The target was the FDX-ACB domain of the phenylalanine–tRNA ligase beta subunit from Prochlorococcus marinus, part of the enzyme that loads phenylalanine onto its tRNA. The binding site lay where a helix runs beside a strand, offering a hydrophobic patch, exposed backbone groups and a rim of charged side chains.

Target sequence: PTVPYMERDIALIHSKKYSSLEIMGLIKKTGRPLLEKVELIDRYEGSSMPEDEISQAFRIRYRDAKKTLVEKDINPIHEKIRNALKEKIKAELR

The starting design was an 88-residue minibinder: MRAIEELFDLPVYSVESLERDPRLRARAERVARAVLRRYPRARELEAEYRRYRRGGGELARRLLNFVRALANYFFNDYLDDDFDFFDD

A model of the two together, with the target as the first chain:
Amino acid sequence: PTVPYMERDIALIHSKKYSSLEIMGLIKKTGRPLLEKVELIDRYEGSSMPEDEISQAFRIRYRDAKKTLVEKDINPIHEKIRNALKEKIKAELR
Amino acid sequence: MRAIEELFDLPVYSVESLERDPRLRARAERVARAVLRRYPRARELEAEYRRYRRGGGELARRLLNFVRALANYFFNDYLDDDFDFFDD
């Protein structure tokens, strides 16, 4: 039997010097223990962006094998992830 | 590892960029084929790649979706927790 999961998306603008692998790794490490996976779902670079920056969107799946999560269970970890992106990647979050 | 790293850094940002840039398309195809050849479990996605090669007027979209699917597959299913760019 499978416990239901919850998903949240993060959209950010960041310097091209940070690879998607680095960003996804930070998300995964920071999201333990509830983070089950993170996926890159969109990437944009266009004339409306500063030349050295890109926009990316990631989808995060949260799950606990033993309980059905609700919003208050994941909000602290999700905010920890958002803060880590601001601090370590210097990302601008939406 | 190099092919996997290149997969994440391909500048494949939009269907339009792939439609306008044959060199980017060729590079994306080359990287994807190298990954499929070196990592047999990625063959689960090979059917998607073959549909790209046969799929008429949606080729750029299918290539974009395929490259992205490969990257997500390798990050979540193949690379383990030891792969960490940021130390505590």
């Amino acid at each position: 039997p499978t416990v239901p999961y919850m998903e949240r998306d993060i959209a950010l603008i960041h310097s091209k010097k940070y690879s998607s692998l680095e960003i996804m790794g930070l998300i995964k490490k920071t999201g333990r223990p509830l983070l089950e996976k993170v996926e890159l779902i969109d990437r944009y670079e266009g004339s409306s962006m500063p030349e050295d920056e890109i926009s990316q969107a990631f989808r995060i799946r949260y799950r606990d094998a033993k309980k059905t999560l609700v919003e208050k269970d994941i909000n602290p970890i999700h905010e920890k992830i958002r803060n880590a992106l601001k601090e370590k990647i210097k990302a601008e979050l939406r | 590892m190099r092919a996997i790293e290149e997969l994440f850094d391909l500048p494949v940002y939009s269907v339009e960029s792939l439609e306008r840039d044959p060199r980017l398309r060729a590079r994306a195809e080359r990287v994807a084929r190298a990954v499929l050849r070196r990592y047999p479990r990625a063959r689960e996605l090979e059917a998607e790649y073959r549909r790209y090669r046969r799929g008429g007027g949606e080729l750029a979209r299918r290539l974009l979706n395929f490259v992205r699917a490969l990257a997500n597959y390798f990050f979540n299913d193949y690379l383990d927790d030891d792969f960490d760019f940021f130390d505590d």

All structures and effects on binding described here were computed, not measured. In each round, a script made one or more mutations in the parent sequence, meaning the best design up to that point.

Round 1 changed the binder's tyrosine 13 to histidine, phenylalanine 75 to methionine and aspartate 88 to glutamate. Tyr13, in a loop, lay against the target's Arg43 and Glu45. Phe75, on helix 5, covered the target's Met24, Gly25, Lys28 and Val38, while Asp88, at the tip of the C-terminal tail, had no lasting contact.

The variant was predicted to bind worse and was dropped. It could not be placed reliably on the target. Losing a broad ring from the hydrophobic patch was a plausible cause, though the three mutations could not be separated.

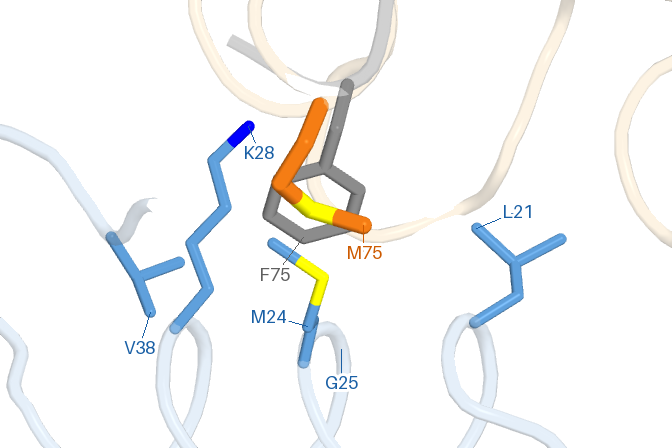
Phenylalanine 75 to methionine, with the old side chain in gray, the new one in orange, and target residues Leu21, Met24, Gly25, Lys28 and Val38 in blue. In every panel, a dashed line is a polar contact in that particular model; the text follows the consensus of the predictions, so the two can differ.

Round 2 mutated asparagine 72 to tyrosine. From helix 5, Asn72 rested against the target's Glu39 and hydrogen-bonded to the backbone of its Leu40.

This mutation was predicted to diminish binding, so the parent sequence stood. No dependable bound structure emerged. A short amide is well suited to pairing with an exposed strand, and the much larger tyrosine probably could not make that bond in the same space.

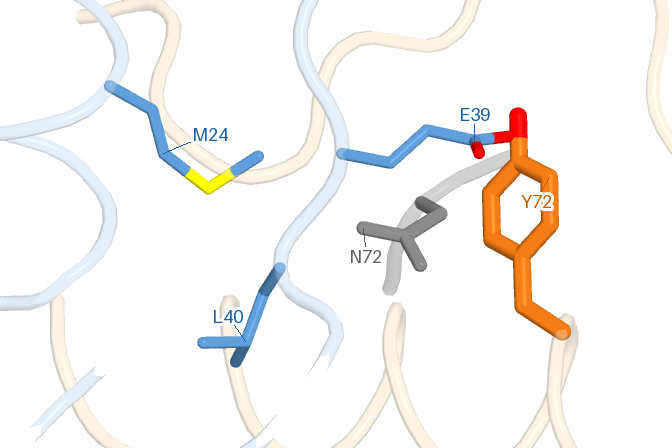
Asparagine 72 to tyrosine, overlaid on the parent's pose beside target residues Met24, Glu39 and Leu40.

In round 3, the mutation was valine 12 to aspartate. Val12 sat in helix 1 and had no consistent partner on the target.

The change was predicted to boost binding, and it entered the parent sequence. Asp12 formed a salt bridge with the target's Arg43, touched its Ser19, and hydrogen-bonded to both the side chain and backbone of its Ser20. Elsewhere, binder Phe75 gained a backbone hydrogen bond to target Lys28, and binder Phe8 lost touch with target Met24. The likely benefit was a carboxylate set among hydrogen bond donors and a positive charge, which valine's side chain could not use.

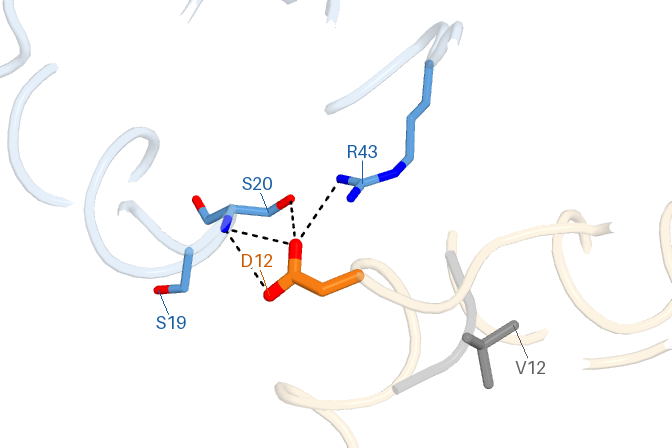
Valine 12 to aspartate near target residues Ser19, Ser20 and Arg43, with the old binder overlaid on the new pose.

Round 4 took aspartate 82 to tyrosine, at a tail position that did not regularly meet the target.

The mutation was predicted to be neutral and was not kept. Tyr82 found no partner either, suggesting that a large ring adds little without a surface to settle on.

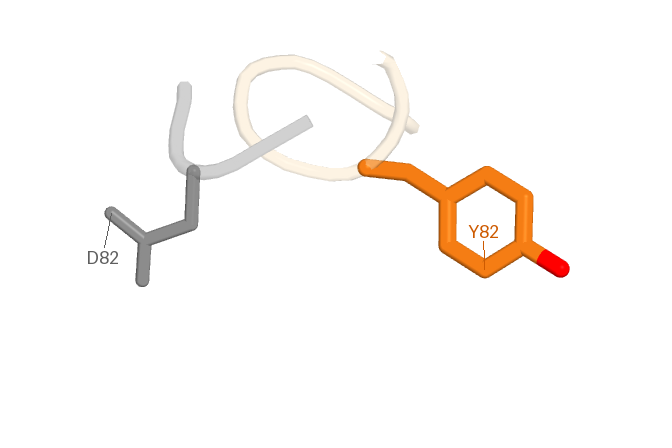
Aspartate 82 to tyrosine, with the old binder overlaid on the new pose and no target residue close enough to draw.

Round 5 combined asparagine 72 to isoleucine, aspartate 84 to leucine and phenylalanine 86 to aspartate. Asn72 still bonded to the target strand. In the tail of this parent, Asp84 formed a salt bridge with target Lys29, and Phe86 nestled among target residues Tyr18, Glu22, Leu26, Lys88 and Ile89.

The combination was predicted to be strongly deleterious and was discarded. Its position on the target was uncertain. Isoleucine's side chain cannot hydrogen-bond, which may have mattered, but the tail mutations could also have contributed.

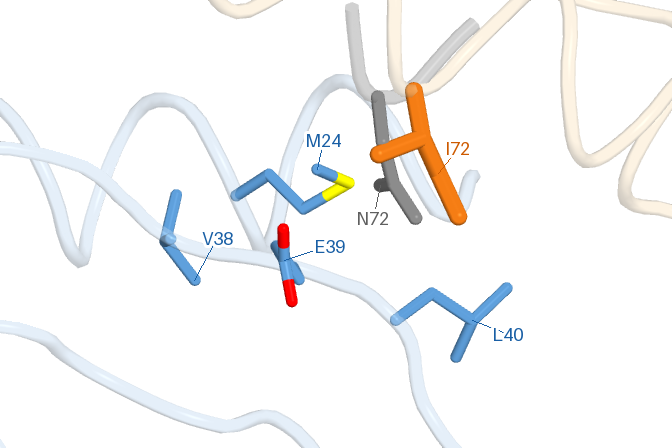
Asparagine 72 to isoleucine, with target residues Met24, Val38, Glu39 and Leu40.

Round 6 brought phenylalanine 8 to leucine, serine 14 to glycine and phenylalanine 75 to methionine. Phe8, in helix 1, leaned on target Leu21, and the loop residue Ser14 grazed target Glu45. Phe75 covered its patch, which now included target Leu21.

Binding was predicted to be worse, and the parent sequence stayed. With no trustworthy complex to inspect, the cause remained open: two aromatic rings had gone, and glycine may also have loosened the loop.

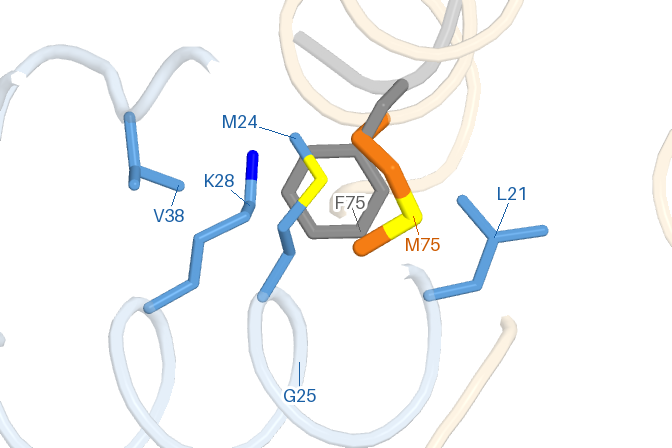
Phenylalanine 75 to methionine, among target residues Leu21, Met24, Gly25, Lys28 and Val38.

Round 7 changed tyrosine 13 to phenylalanine. In this parent, Tyr13 only brushed the target's Arg43 and Glu45.

The variant was predicted to bind about as well and was not adopted. Phe13 made no lasting contact, so the tyrosine hydroxyl had apparently contributed little.

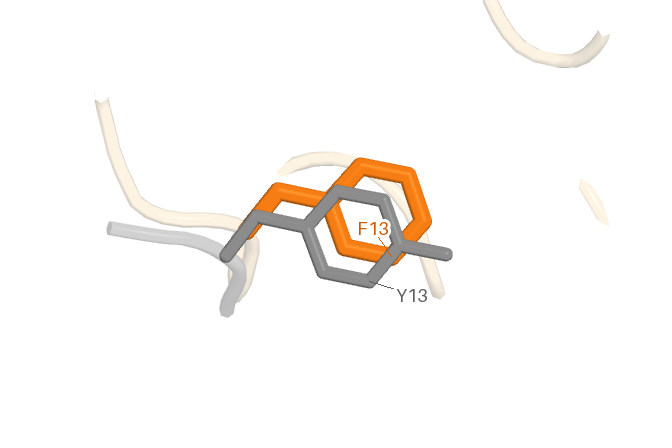
Tyrosine 13 to phenylalanine, with no target residue near enough to show.

Round 8 mutated asparagine 72 to glutamine, phenylalanine 75 to glutamate and aspartate 87 to tyrosine. Asn72 held the backbone of target Leu40 and Phe75 lay over the patch around target Met24, whereas Asp87 in the tail had no regular partner.

Together these were predicted to diminish binding sharply, and none was retained. No convincing bound arrangement was found. Glutamate would put a charge on a largely nonpolar surface, where shedding water is costly, and glutamine's extra carbon might push the amide out of alignment with the strand.

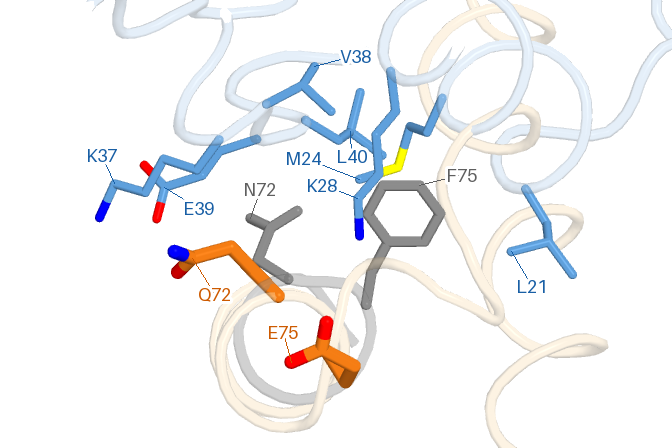
Phenylalanine 75 to glutamate and asparagine 72 to glutamine, overlaid on the parent's pose near target residues including Met24, Lys28, Val38 and Leu40.

Round 9 changed serine 14 to lysine. Ser14 made only glancing contact with the target's Glu45.

The variant was predicted to bind far worse and was rejected. It had no reliable placement, and the contacts did not explain the loss, since lysine near glutamate might have been expected to help. Perhaps the loop needed serine to hold its shape, or lacked room for a long side chain.

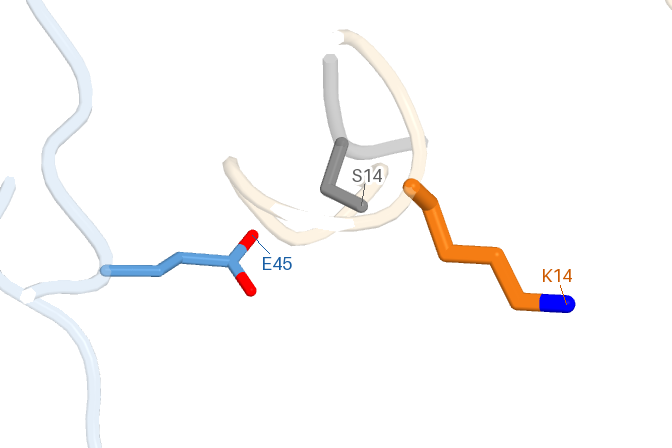
Serine 14 to lysine, overlaid on the parent's pose next to target Glu45.

Round 10 joined phenylalanine 75 to methionine with aspartate 81 to serine and aspartate 87 to asparagine. Phe75 spanned the target's helix and strand, Asp81 in the tail formed salt bridges with target Lys28 and Arg32, and Asp87 was unengaged.

The set was predicted to be deleterious, leaving the parent sequence unchanged. Met75 reached only Leu21 and Met24 on the target. Ser81 kept a backbone hydrogen bond to target Arg32 but lost the salt bridges, and binder Asp12 let go of target Ser19 and Ser20. A new hydrogen bond from Asn87 to target Lys29 and a contact between Phe8 and target Ser20 evidently did not compensate. Thinner coverage of the patch was one likely contributor.

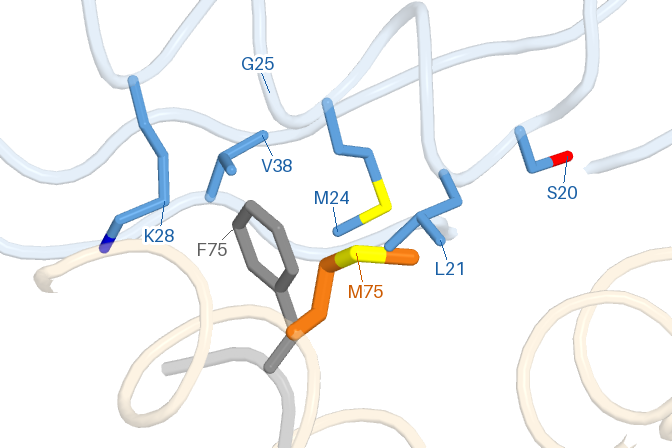
Phenylalanine 75 to methionine, with target residues Ser20, Leu21, Met24, Gly25, Lys28 and Val38.

Round 11 altered the tail with phenylalanine 83 to isoleucine, phenylalanine 85 to tyrosine and phenylalanine 86 to tyrosine. Phe83 touched target Leu21, Phe85 touched target Leu21 and Glu22, and Phe86 occupied the area around target Tyr18 and Leu26.

The net effect was predicted to be neutral, and the mutations were set aside. None of the new residues held a steady contact. The tail's hydrophobic packing, extensive as it looked, was probably worth little.

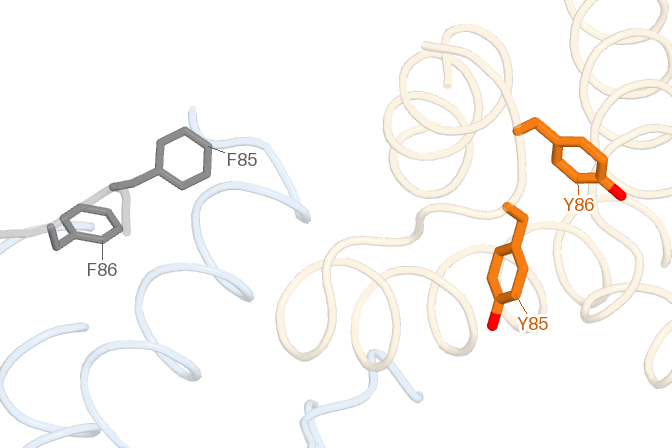
Phenylalanine 85 to tyrosine and phenylalanine 86 to tyrosine, with the old binder overlaid on the new pose and no target residue in range.

Round 12 made aspartate 81 to glutamate, aspartate 82 to glutamate and phenylalanine 83 to glycine. Asp81 paired with target Lys28 and Arg32, Asp82 had no partner, and Phe83 rested on target Leu21.

Predicted binding hardly changed, so the parent sequence was retained. All three new residues lacked stable contacts, and binder Phe75 lost its backbone hydrogen bond to target Lys28. The salt bridges seemed dispensable, as is common when water competes for exposed charges. That made methionine 75 a stronger suspect in round 10.

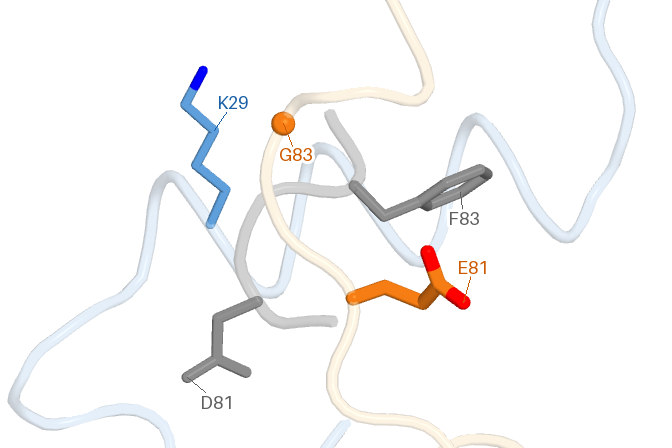
Aspartate 81 to glutamate and phenylalanine 83 to glycine near target Lys29, with the old binder overlaid on the new pose.

Round 13 changed leucine 36 to methionine, phenylalanine 85 to tyrosine and phenylalanine 86 to glutamate. Leu36, in helix 3, did not engage the target, while both phenylalanines lay against the surface around target Glu22.

This trio was predicted to be beneficial and was carried forward. None of the new residues touched the target consistently, so contacts did not account for the gain. A more polar tail or altered packing within the binder might have helped.

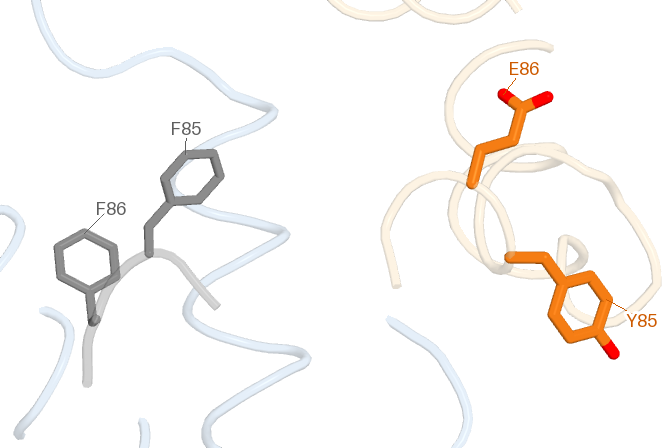
Phenylalanine 86 to glutamate and phenylalanine 85 to tyrosine, with the old binder overlaid on the new pose and no target residue close by.

Round 14 fell on helix 5, with arginine 68 to phenylalanine, phenylalanine 75 to leucine and asparagine 76 to tyrosine. Arg68 lay against target Leu40, and Phe75 sat on its patch. Asn76 touched target Lys37 and hydrogen-bonded to the backbone of target Val38.

The resulting design was predicted to bind much worse and went no further. Its bound structure could not be modelled with confidence. Shrinking the hydrophobic anchor while replacing a strand-binding amide with a bulky ring probably disrupted the center of the interface, though no single mutation could be blamed.

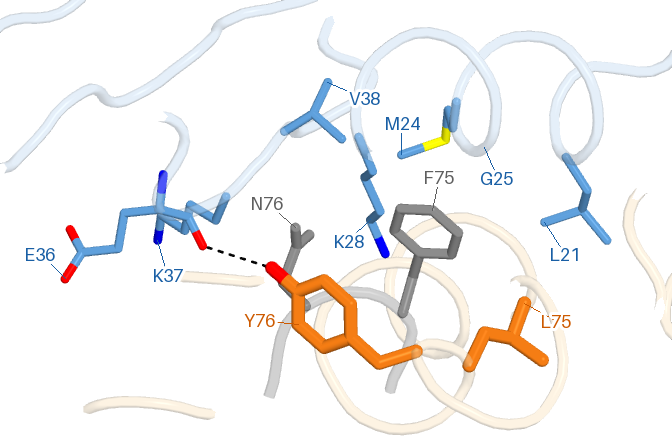
Phenylalanine 75 to leucine and asparagine 76 to tyrosine, with target residues including Met24, Lys28, Lys37 and Val38.

Round 15 mutated proline 11 to isoleucine. Pro11, in helix 1, just skimmed the target's Leu40 and Arg43.

The mutation was predicted to boost binding and joined the parent sequence. Ile11 pressed against target Ser20, which binder Asp12 also held. The larger side chain may have filled that corner better, and replacing proline restored a backbone NH that could have steadied the helix.

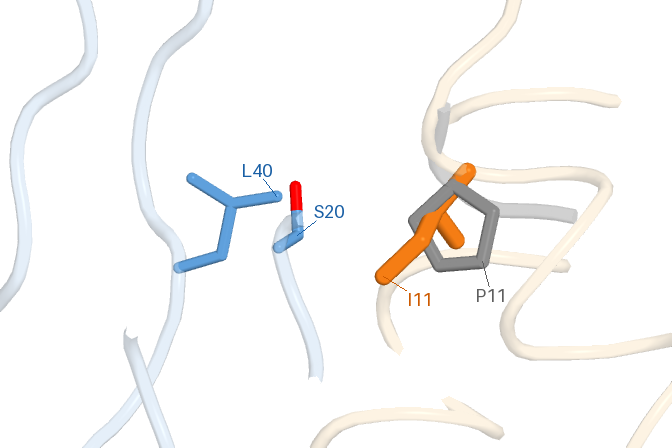
Proline 11 to isoleucine, with target residues Ser20 and Leu40.

Round 16 combined methionine 1 to asparagine at the N-terminus, tyrosine 52 to methionine in helix 4 and tyrosine 73 to valine in helix 5. None of the old residues had a lasting contact with the target.

The variant was predicted to bind better and became the parent sequence. The new residues made no steady contacts either, so the effect was presumably indirect, and it could not be assigned to any one of them.

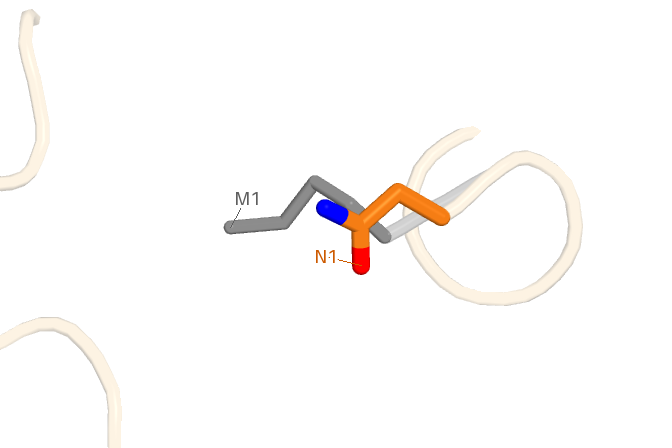
Methionine 1 to asparagine, with no target residue close enough to appear.

That design was the best overall and was predicted to bind far better than the start. It carried Asn1, Ile11, Asp12, Met36, Met52, Val73, Tyr85 and Glu86.

Final sequence: NRAIEELFDLIDYSVESLERDPRLRARAERVARAVMRRYPRARELEAEYRRMRRGGGELARRLLNFVRALANVFFNDYLDDDFDYEDD

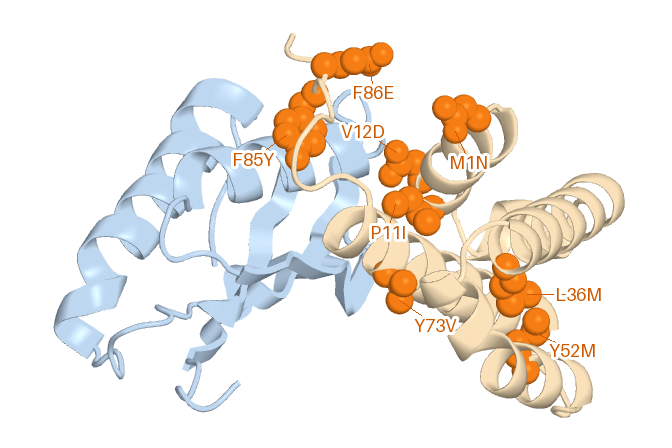
The final complex, with the target in pale blue, the binder in pale orange and the side chains that differ from the start as orange spheres.

For this target, the predictions favored a binder helix with a broad aromatic side chain flanked by short amides. Phe75 covered the target's Leu21, Met24, Gly25, Lys28 and Val38, while Asn72 and Asn76 bonded to the target backbone at Leu40 and Val38, with Arg68 lying alongside. Every variant that altered position 72 or 75 was predicted to bind worse, although only 72 was tested alone. On helix 1, where Phe8 met target Leu21, single mutations supported a carboxylate at position 12, facing target Ser20 and Arg43, and a branched hydrophobic residue at 11.

The predictions argued against replacing the strand-binding asparagines, giving up the ring at 75, or placing lysine at 14. They gave little reason to preserve the tail's aromatic contacts or the Asp81 salt bridges. What they favored was a ring on the hydrophobic patch, amides along the strand, and an aspartate between the target's serine and arginine.